# Reviewing a minibinder against a bacterial ABC transporter ATP-binding protein

A helical phenylalanine, flanked by tyrosines and with several arginines nearby, marks this site on a bacterial ABC transporter ATP-binding protein. All structures and outcomes here come from comparing computed models of the complex, and none is measured.

Target sequence: MSRIASANSSTRQHEPARPEAHTPAVEVTDLRKEFIRRDRRTGRRSIKRRVAVLKDVSFCIERGECVAILGQNGSGKSTLVRLLSTLLLNDGGSARVFDYDVFTEPRPIRRLVNRVSVEASFFKKMSSVENLSYAARFYGMTARETRTQIPEILERVGFPLDRRGDSMEDLSRGMQQKVALARALLTSPVLLLLDEPTTGLDPRSKLEVQGFIRDLRAGHDVTILLCTHDLDEAELLADRVGILDRGELLVLEPADELRRRYKAATLEEAFFAATGRSFELGSDEEGGRP

Starting binder, 83 residues: GLDKSDPDYKLFRMLVAFAGLMLLAEIKEDSIEQEKRRKNLKKALKSKEFLEMLFKEYKKEKDDDTFPGILLDTFDRWEAMNQ

Structure prediction before any mutation:
Amino acid sequence: MSRIASANSSTRQHEPARPEAHTPAVEVTDLRKEFIRRDRRTGRRSIKRRVAVLKDVSFCIERGECVAILGQNGSGKSTLVRLLSTLLLNDGGSARVFDYDVFTEPRPIRRLVNRVSVEASFFKKMSSVENLSYAARFYGMTARETRTQIPEILERVGFPLDRRGDSMEDLSRGMQQKVALARALLTSPVLLLLDEPTTGLDPRSKLEVQGFIRDLRAGHDVTILLCTHDLDEAELLADRVGILDRGELLVLEPADELRRRYKAATLEEAFFAATGRSFELGSDEEGGRP
Amino acid sequence: GLDKSDPDYKLFRMLVAFAGLMLLAEIKEDSIEQEKRRKNLKKALKSKEFLEMLFKEYKKEKDDDTFPGILLDTFDRWEAMNQ
């Protein structure tokens, strides 16, 4: 009884669950998150403050869609990614990934989602192949699956295979980020969360990573949430662009619609119009600036 | 217990080191609660009691679940016991 069930489970449990055709990949409704932090202004006394990081954020991402969320540091981008990847619990509202609730049903989400962060961590003394081999086993892949898939996925991300034996510490930041992308794709996720994936890369590596992300998007086999502060990147890669400011999602539309809505020539102008940043620059800049 | 002669032991040790590397990087210290959770995970990964709990669960579940799932469930239980 249990052996037969285990055999069936092991072969099918490594594949992502197939979501309903009409269910969005991500559905976020009035999502709230607060942090309790120590007040820096009164550092001798441990005064605690509640900081609202997400303030009733609502949006959907369709299956196979790439949505970029633009925001500056402190806007709530990373918190949103951590909630959707089940690394944090929300304080109100709801978030669903392929109809699984992040708060009550985190296990099935973990099988569907992978994340790439701005600073990827590796065993620095080990090679890309060694790091990927342990990551594959970490996610439950067999040794046979690992052997056949690692060279293929390194090639897909544009990693030079003649460098696959070099230790990670000898690789450039751009090459390390390609290995991080390869690692995230080992489990064939149906939702990929990219948190500042090209920040800090040299221009050539940035273009190569962006090209790979664009190719992933074109296949429509993966849904992508891209969190970035790079306006050109968002416009290049995303089907729709959201503007997240101070924990509020102000708008989520195609880039050309954003420019039209705000009567802006560029996405940068649309961003400033939506966020009201000119009001926050102060009157002193008016005296000295055009 | 942690049986070093177990054929799964070498792989288990590497998975624990890898989990420490990856999961600790994912828990940011941007709130008091997250600071405590990160500190507790560091402590658990160095605790013989936690590692024995984790190895027992790993041996039971390794063919049916992923290591992050096994680790996080074990950690939640260990953290509750040590509150």

That phenylalanine is F138. At the start, the binder's first helix lies across it and target F123 and Y134. The following loop and second helix meet target F35 to R38 and R82, while the fourth helix and the loop before it face target R107, F138 and Y139. Each variant is made from, and compared with, the best design so far, called the template.

## 1. K28M, E33K, E35R

This triple mutation scores far below the starting design. Binder K28 originally rests against target R82, E35 forms a salt bridge with target R38, and E33 has no lasting partner. The variant cannot be placed reliably on the target, so its contacts are unknown. Turning two acids into bases near arginines may cause repulsion, but no single mutation can be blamed.

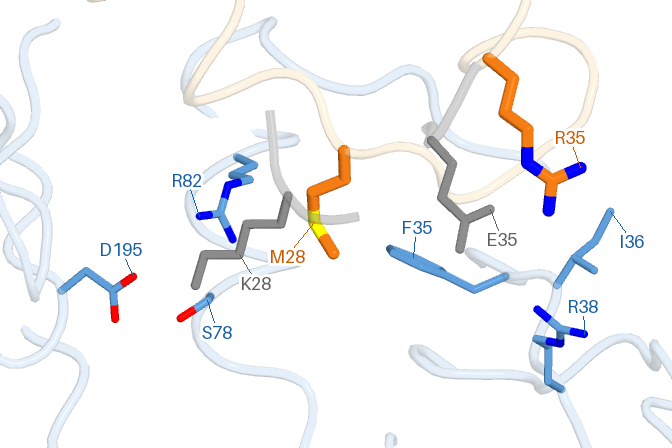
K28M and E35R near target F35, R38 and R82, with old side chains in gray, new ones in orange and target residues in blue. Each close-up shows one of several predicted models, with close polar atoms joined by dashes; the text follows the consensus of the predictions, so the two can differ.

## 2. L21M

L21M is predicted to improve binding and enters the template. Both side chains reach from the first helix to the target loop of S121, F122 and F123, where flexible methionine may settle more easily. The gain could also lie elsewhere: binder M22 now meets target F138, and binder E61 and D65 gain salt bridges to target R107 and R110, respectively.

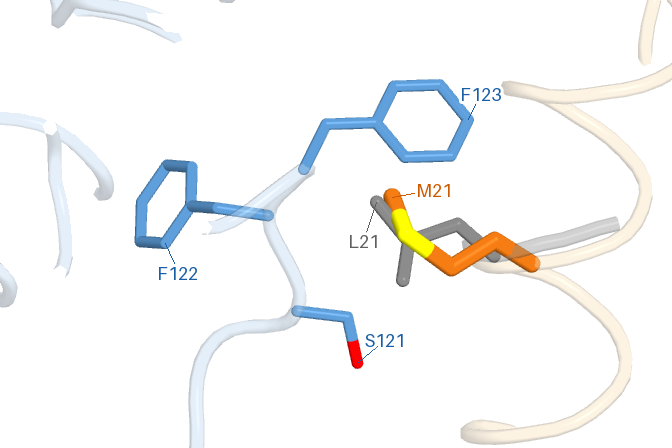
L21M beside target S121, F122 and F123.

## 3. S31A, Q34W, T66E

With S31A, Q34W and T66E, predicted binding is much weaker. Binder residue 31 stays against target F35, and W34 leans on target L88, which glutamine only grazed. Loop residue 66 leaves target R110 and Y139 for R111. Binder E26 and D30 also lose their packing against target L87 and F35, which suggests a wider disturbance that cannot be traced to one mutation.

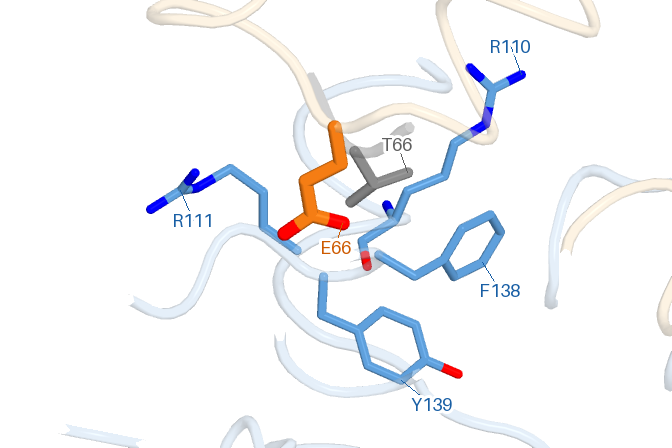
T66E among target R110, R111, F138 and Y139.

## 4. L15Y, L23I, D30W

Together, L15Y, L23I and D30W score far below the template. Beforehand, binder L15 lies against target R137 and F138, and L23 skims target L87. Binder D30 contacts target F35, makes a backbone hydrogen bond to R37 and pairs with R82. Tryptophan cannot keep that salt bridge, a plausible cost, but the model gives no trustworthy arrangement in which to check it.

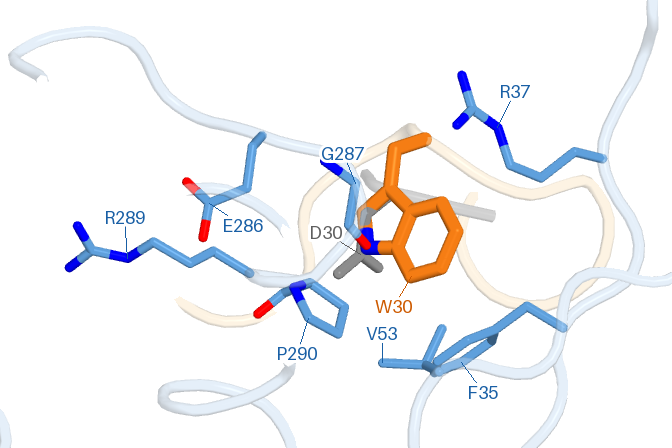
D30W with target F35, R37 and V53.

## 5. A19I

A19I is predicted to impair binding. Alanine and isoleucine both touch target F138 from the first helix, but with the larger residue, binder L15 loses target R137 and binder M22 loses F138. The bridge from binder D65 to target R110 also goes. A branched side chain probably takes up too much room here and displaces its neighbours.

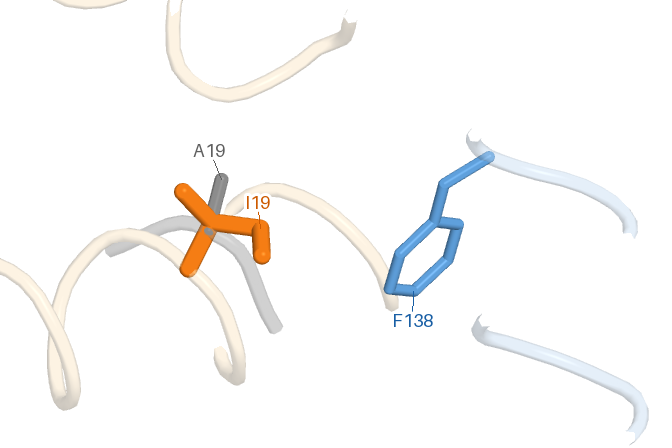
A19I next to target F138.

## 6. A19G

A19G leaves predicted binding about the same, and alanine stays. Glycine hardly reaches target F138, while binder M22 shifts from F138 to R183 and binder P68 picks up target Y139. Read beside A19I, this suggests that position 19 tolerates a gap better than added bulk.

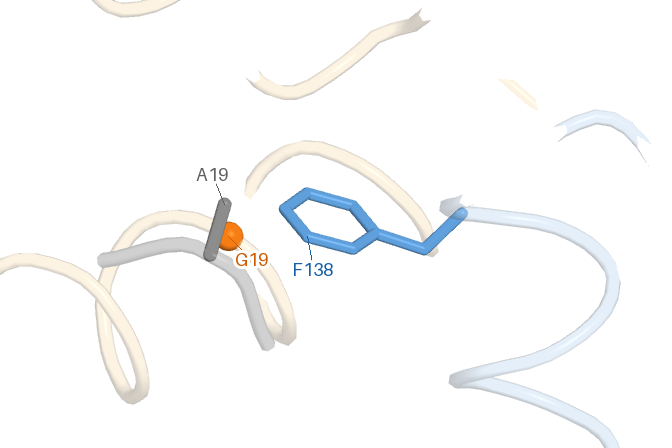
A19G next to target F138.

## 7. F18W

Predicted binding is weaker with F18W. The binder's phenylalanine sits among the rings of target F123, Y134 and F138. Tryptophan keeps F123 and F138, gives up Y134 and reaches A135 and R183. The larger ring may fit this aromatic cluster less well despite its longer reach.

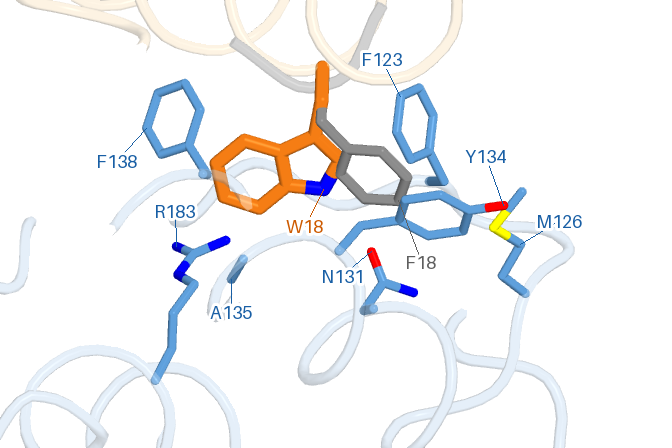
F18W among target F123, Y134, A135, F138 and R183.

## 8. L15H, A25Y, D64N

The variant carrying L15H, A25Y and D64N scores below the template. Binder H15 keeps target F138 and hydrogen-bonds to Y134, but lacks leucine's contact with R137. Binder Y25 reaches target E119, whereas alanine only brushed S121, and residue 64 remains at the fringe of target R107 and R111. The new contacts may not repay the loss of leucine's nonpolar packing, though the three effects cannot be separated.

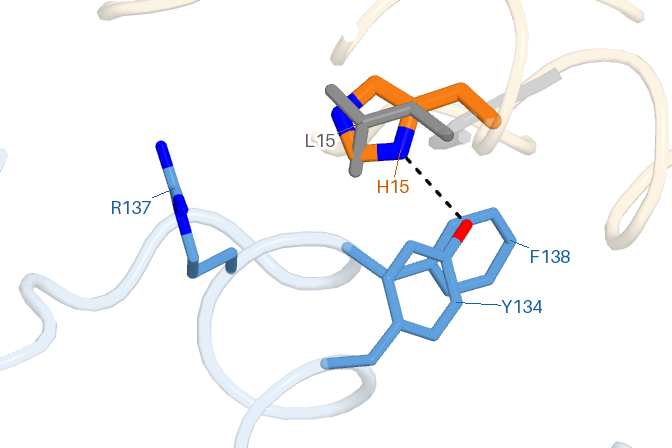
L15H beside target Y134, R137 and F138.

## 9. P68E

P68E scores about level with the template and is not adopted here. In the fourth helix, glutamate preserves proline's contact with target F138 and adds a salt bridge to R115. Binder M22 meanwhile trades target F138 for R183, and binder D65 loses a backbone hydrogen bond to target R111, so gains and losses may cancel.

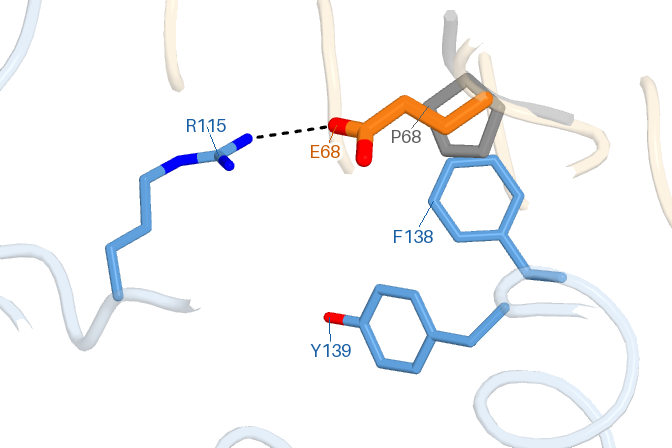
P68E with target R115, F138 and Y139.

## 10. M21L, P68E, G69N

Combining M21L, P68E and G69N is predicted to improve binding, and all three pass into the template. The restored L21 covers target S121, F122 and F123 as methionine did, and E68 lies against target R110 as well as F138. Where glycine scarcely met R110, N69 nestles against target R107 and R110, hydrogen-bonding to R110 and to the backbone of R107. Binder L72 also gains R110, while D65 moves its salt bridge from R110 to R111.

An amide can both donate and accept hydrogen bonds, which plausibly suits this arginine-rich helix. G69N is not tested alone, however, so the gain belongs to the combination.

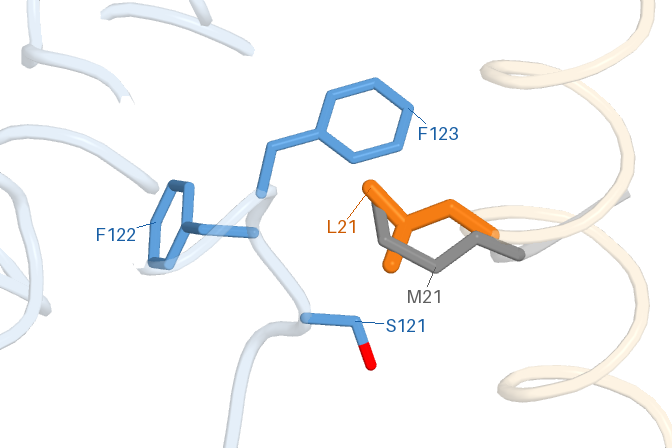
M21L beside target S121, F122 and F123.

## 11. M22Y, Q34D, N69E

M22Y, Q34D and N69E make predicted binding far weaker than the new template's. Binder Y22 keeps target R183, adds F138 and hydrogen-bonds to Y139. Binder D34 exchanges contact with target L88 for a salt bridge to R82. Binder E69 bridges to target R107 and R111, but asparagine's hydrogen bonds are gone, as is the bridge from binder E61 to R107. The added charge pairs apparently fail to make up for what the set disrupts.

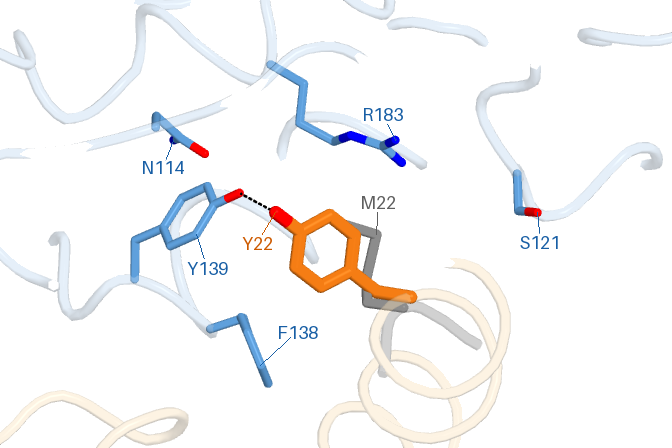
M22Y among target F138, Y139 and R183.

## 12. M14W, A19V, D64W

The set of M14W, A19V and D64W scores far below the template. Binder residue 14, formerly against target Y134, spreads onto F123 and M126 too, while binder F18 loses Y134. V19 has less contact with target F138 than alanine did, and the once peripheral residue 64 makes a backbone hydrogen bond to target R111. Crowding along the first helix would agree with A19I, though it remains an inference.

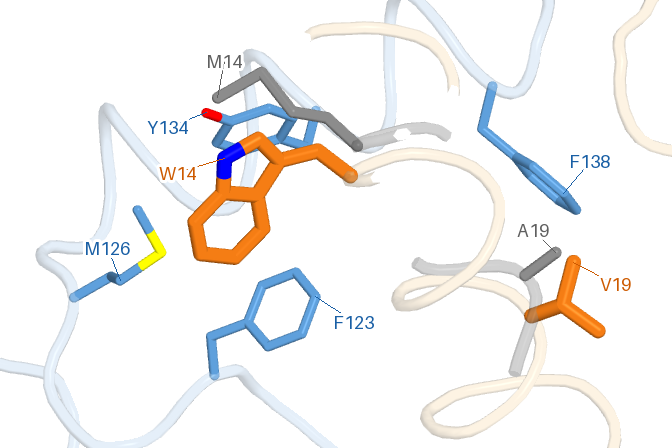
M14W and A19V with target F123, M126, Y134 and F138.

## 13. L21E

Predicted binding is essentially unchanged by L21E, so leucine remains. Glutamate still lies along target F122 and F123 and now hydrogen-bonds to S121. Leucine, methionine and glutamate all offer a stretch of nonpolar carbon, which may be the main thing this loop needs.

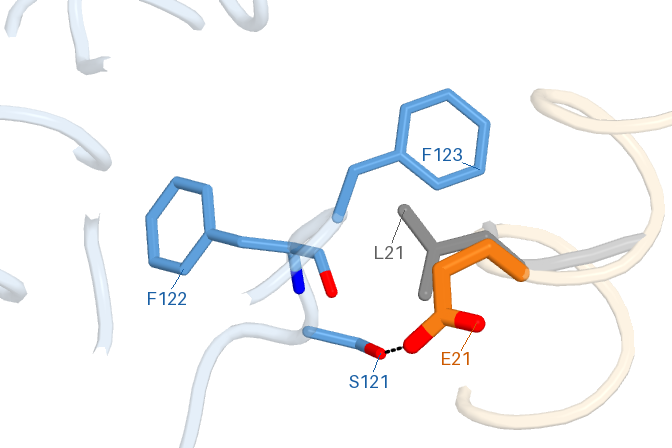
L21E beside target S121, F122 and F123.

## 14. D63T

D63T scores on a par with the template and is not kept. The aspartate, in a binder loop, makes only glancing contact with target R12, and threonine finds no consistent partner. The position seems to contribute little to the interface.

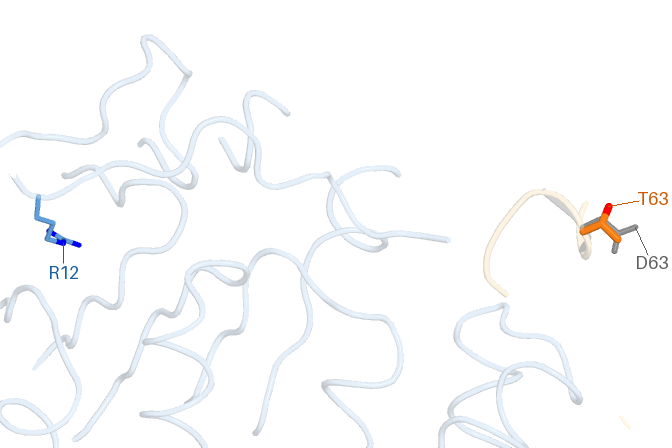
D63T near target R12.

## 15. T66K, E68W, N69E

T66K, E68W and N69E are predicted to impair binding severely. Binder K66 keeps target Y139, adds R111 and hydrogen-bonds to the backbone of R110. W68 retains target R110 and F138, adding L87 and a backbone hydrogen bond with F138. E69 rests against target R110 and R111 without asparagine's hydrogen bonds. Elsewhere, binder F18 loses target Y134 and binder E61 loses target R107. Both variants containing N69E fall far behind, which casts suspicion on it, but each carries other mutations.

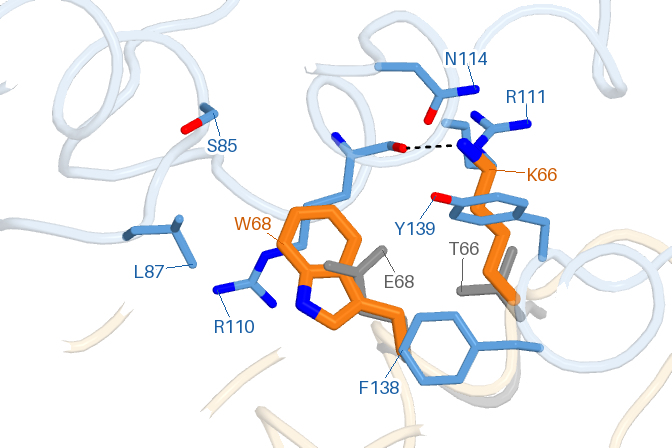
T66K and E68W among target L87, R110, R111, F138 and Y139.

## The final design

Variant 10 is the best overall, scoring far above the start with a confidently predicted interface. Because position 21 returns to leucine, it differs from the start only by P68E and G69N.

Final sequence: GLDKSDPDYKLFRMLVAFAGLMLLAEIKEDSIEQEKRRKNLKKALKSKEFLEMLFKEYKKEKDDDTFENILLDTFDRWEAMNQ

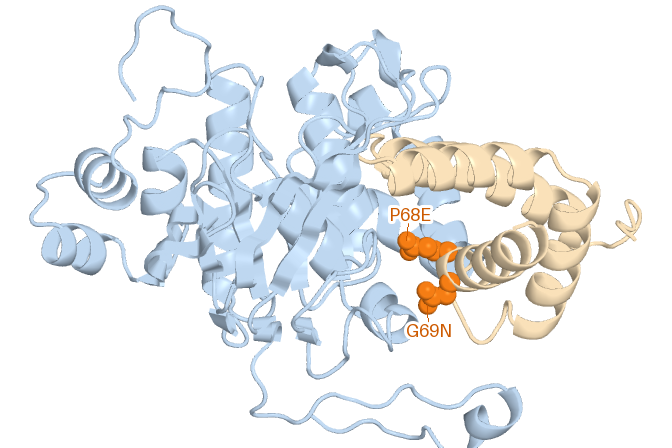
The final complex, with the target in pale blue, the binder in pale orange and the changed side chains, E68 and N69, as orange spheres.

## What this target wants from a binder

The predictions favor a nonpolar first helix over target F123, Y134 and F138, built from binder M14, L15 and F18, with a small residue at 19. Position 21 is more permissive: methionine scores above leucine in the starting background, and glutamate matches leucine in the final one.

Around this core, the models favor acids facing the target's arginines: binder E26 to R115, D30 to R82, E35 to R38, and E61, D65 and D73 around R107. Binder I32 and F67 pair their backbones with target I36 and F138. In the fourth helix, the preferred combination is glutamate at 68 with a neutral, hydrogen-bonding asparagine at 69.

The predictions argue against isoleucine at 19 and tryptophan at 18. With less certainty, since the evidence comes from combined mutations, they also disfavor removing the acids at 30 and 35 or placing glutamate at 69. Extra bulk or a new salt bridge does not by itself mean stronger predicted binding, so each should be weighed against the contacts it displaces.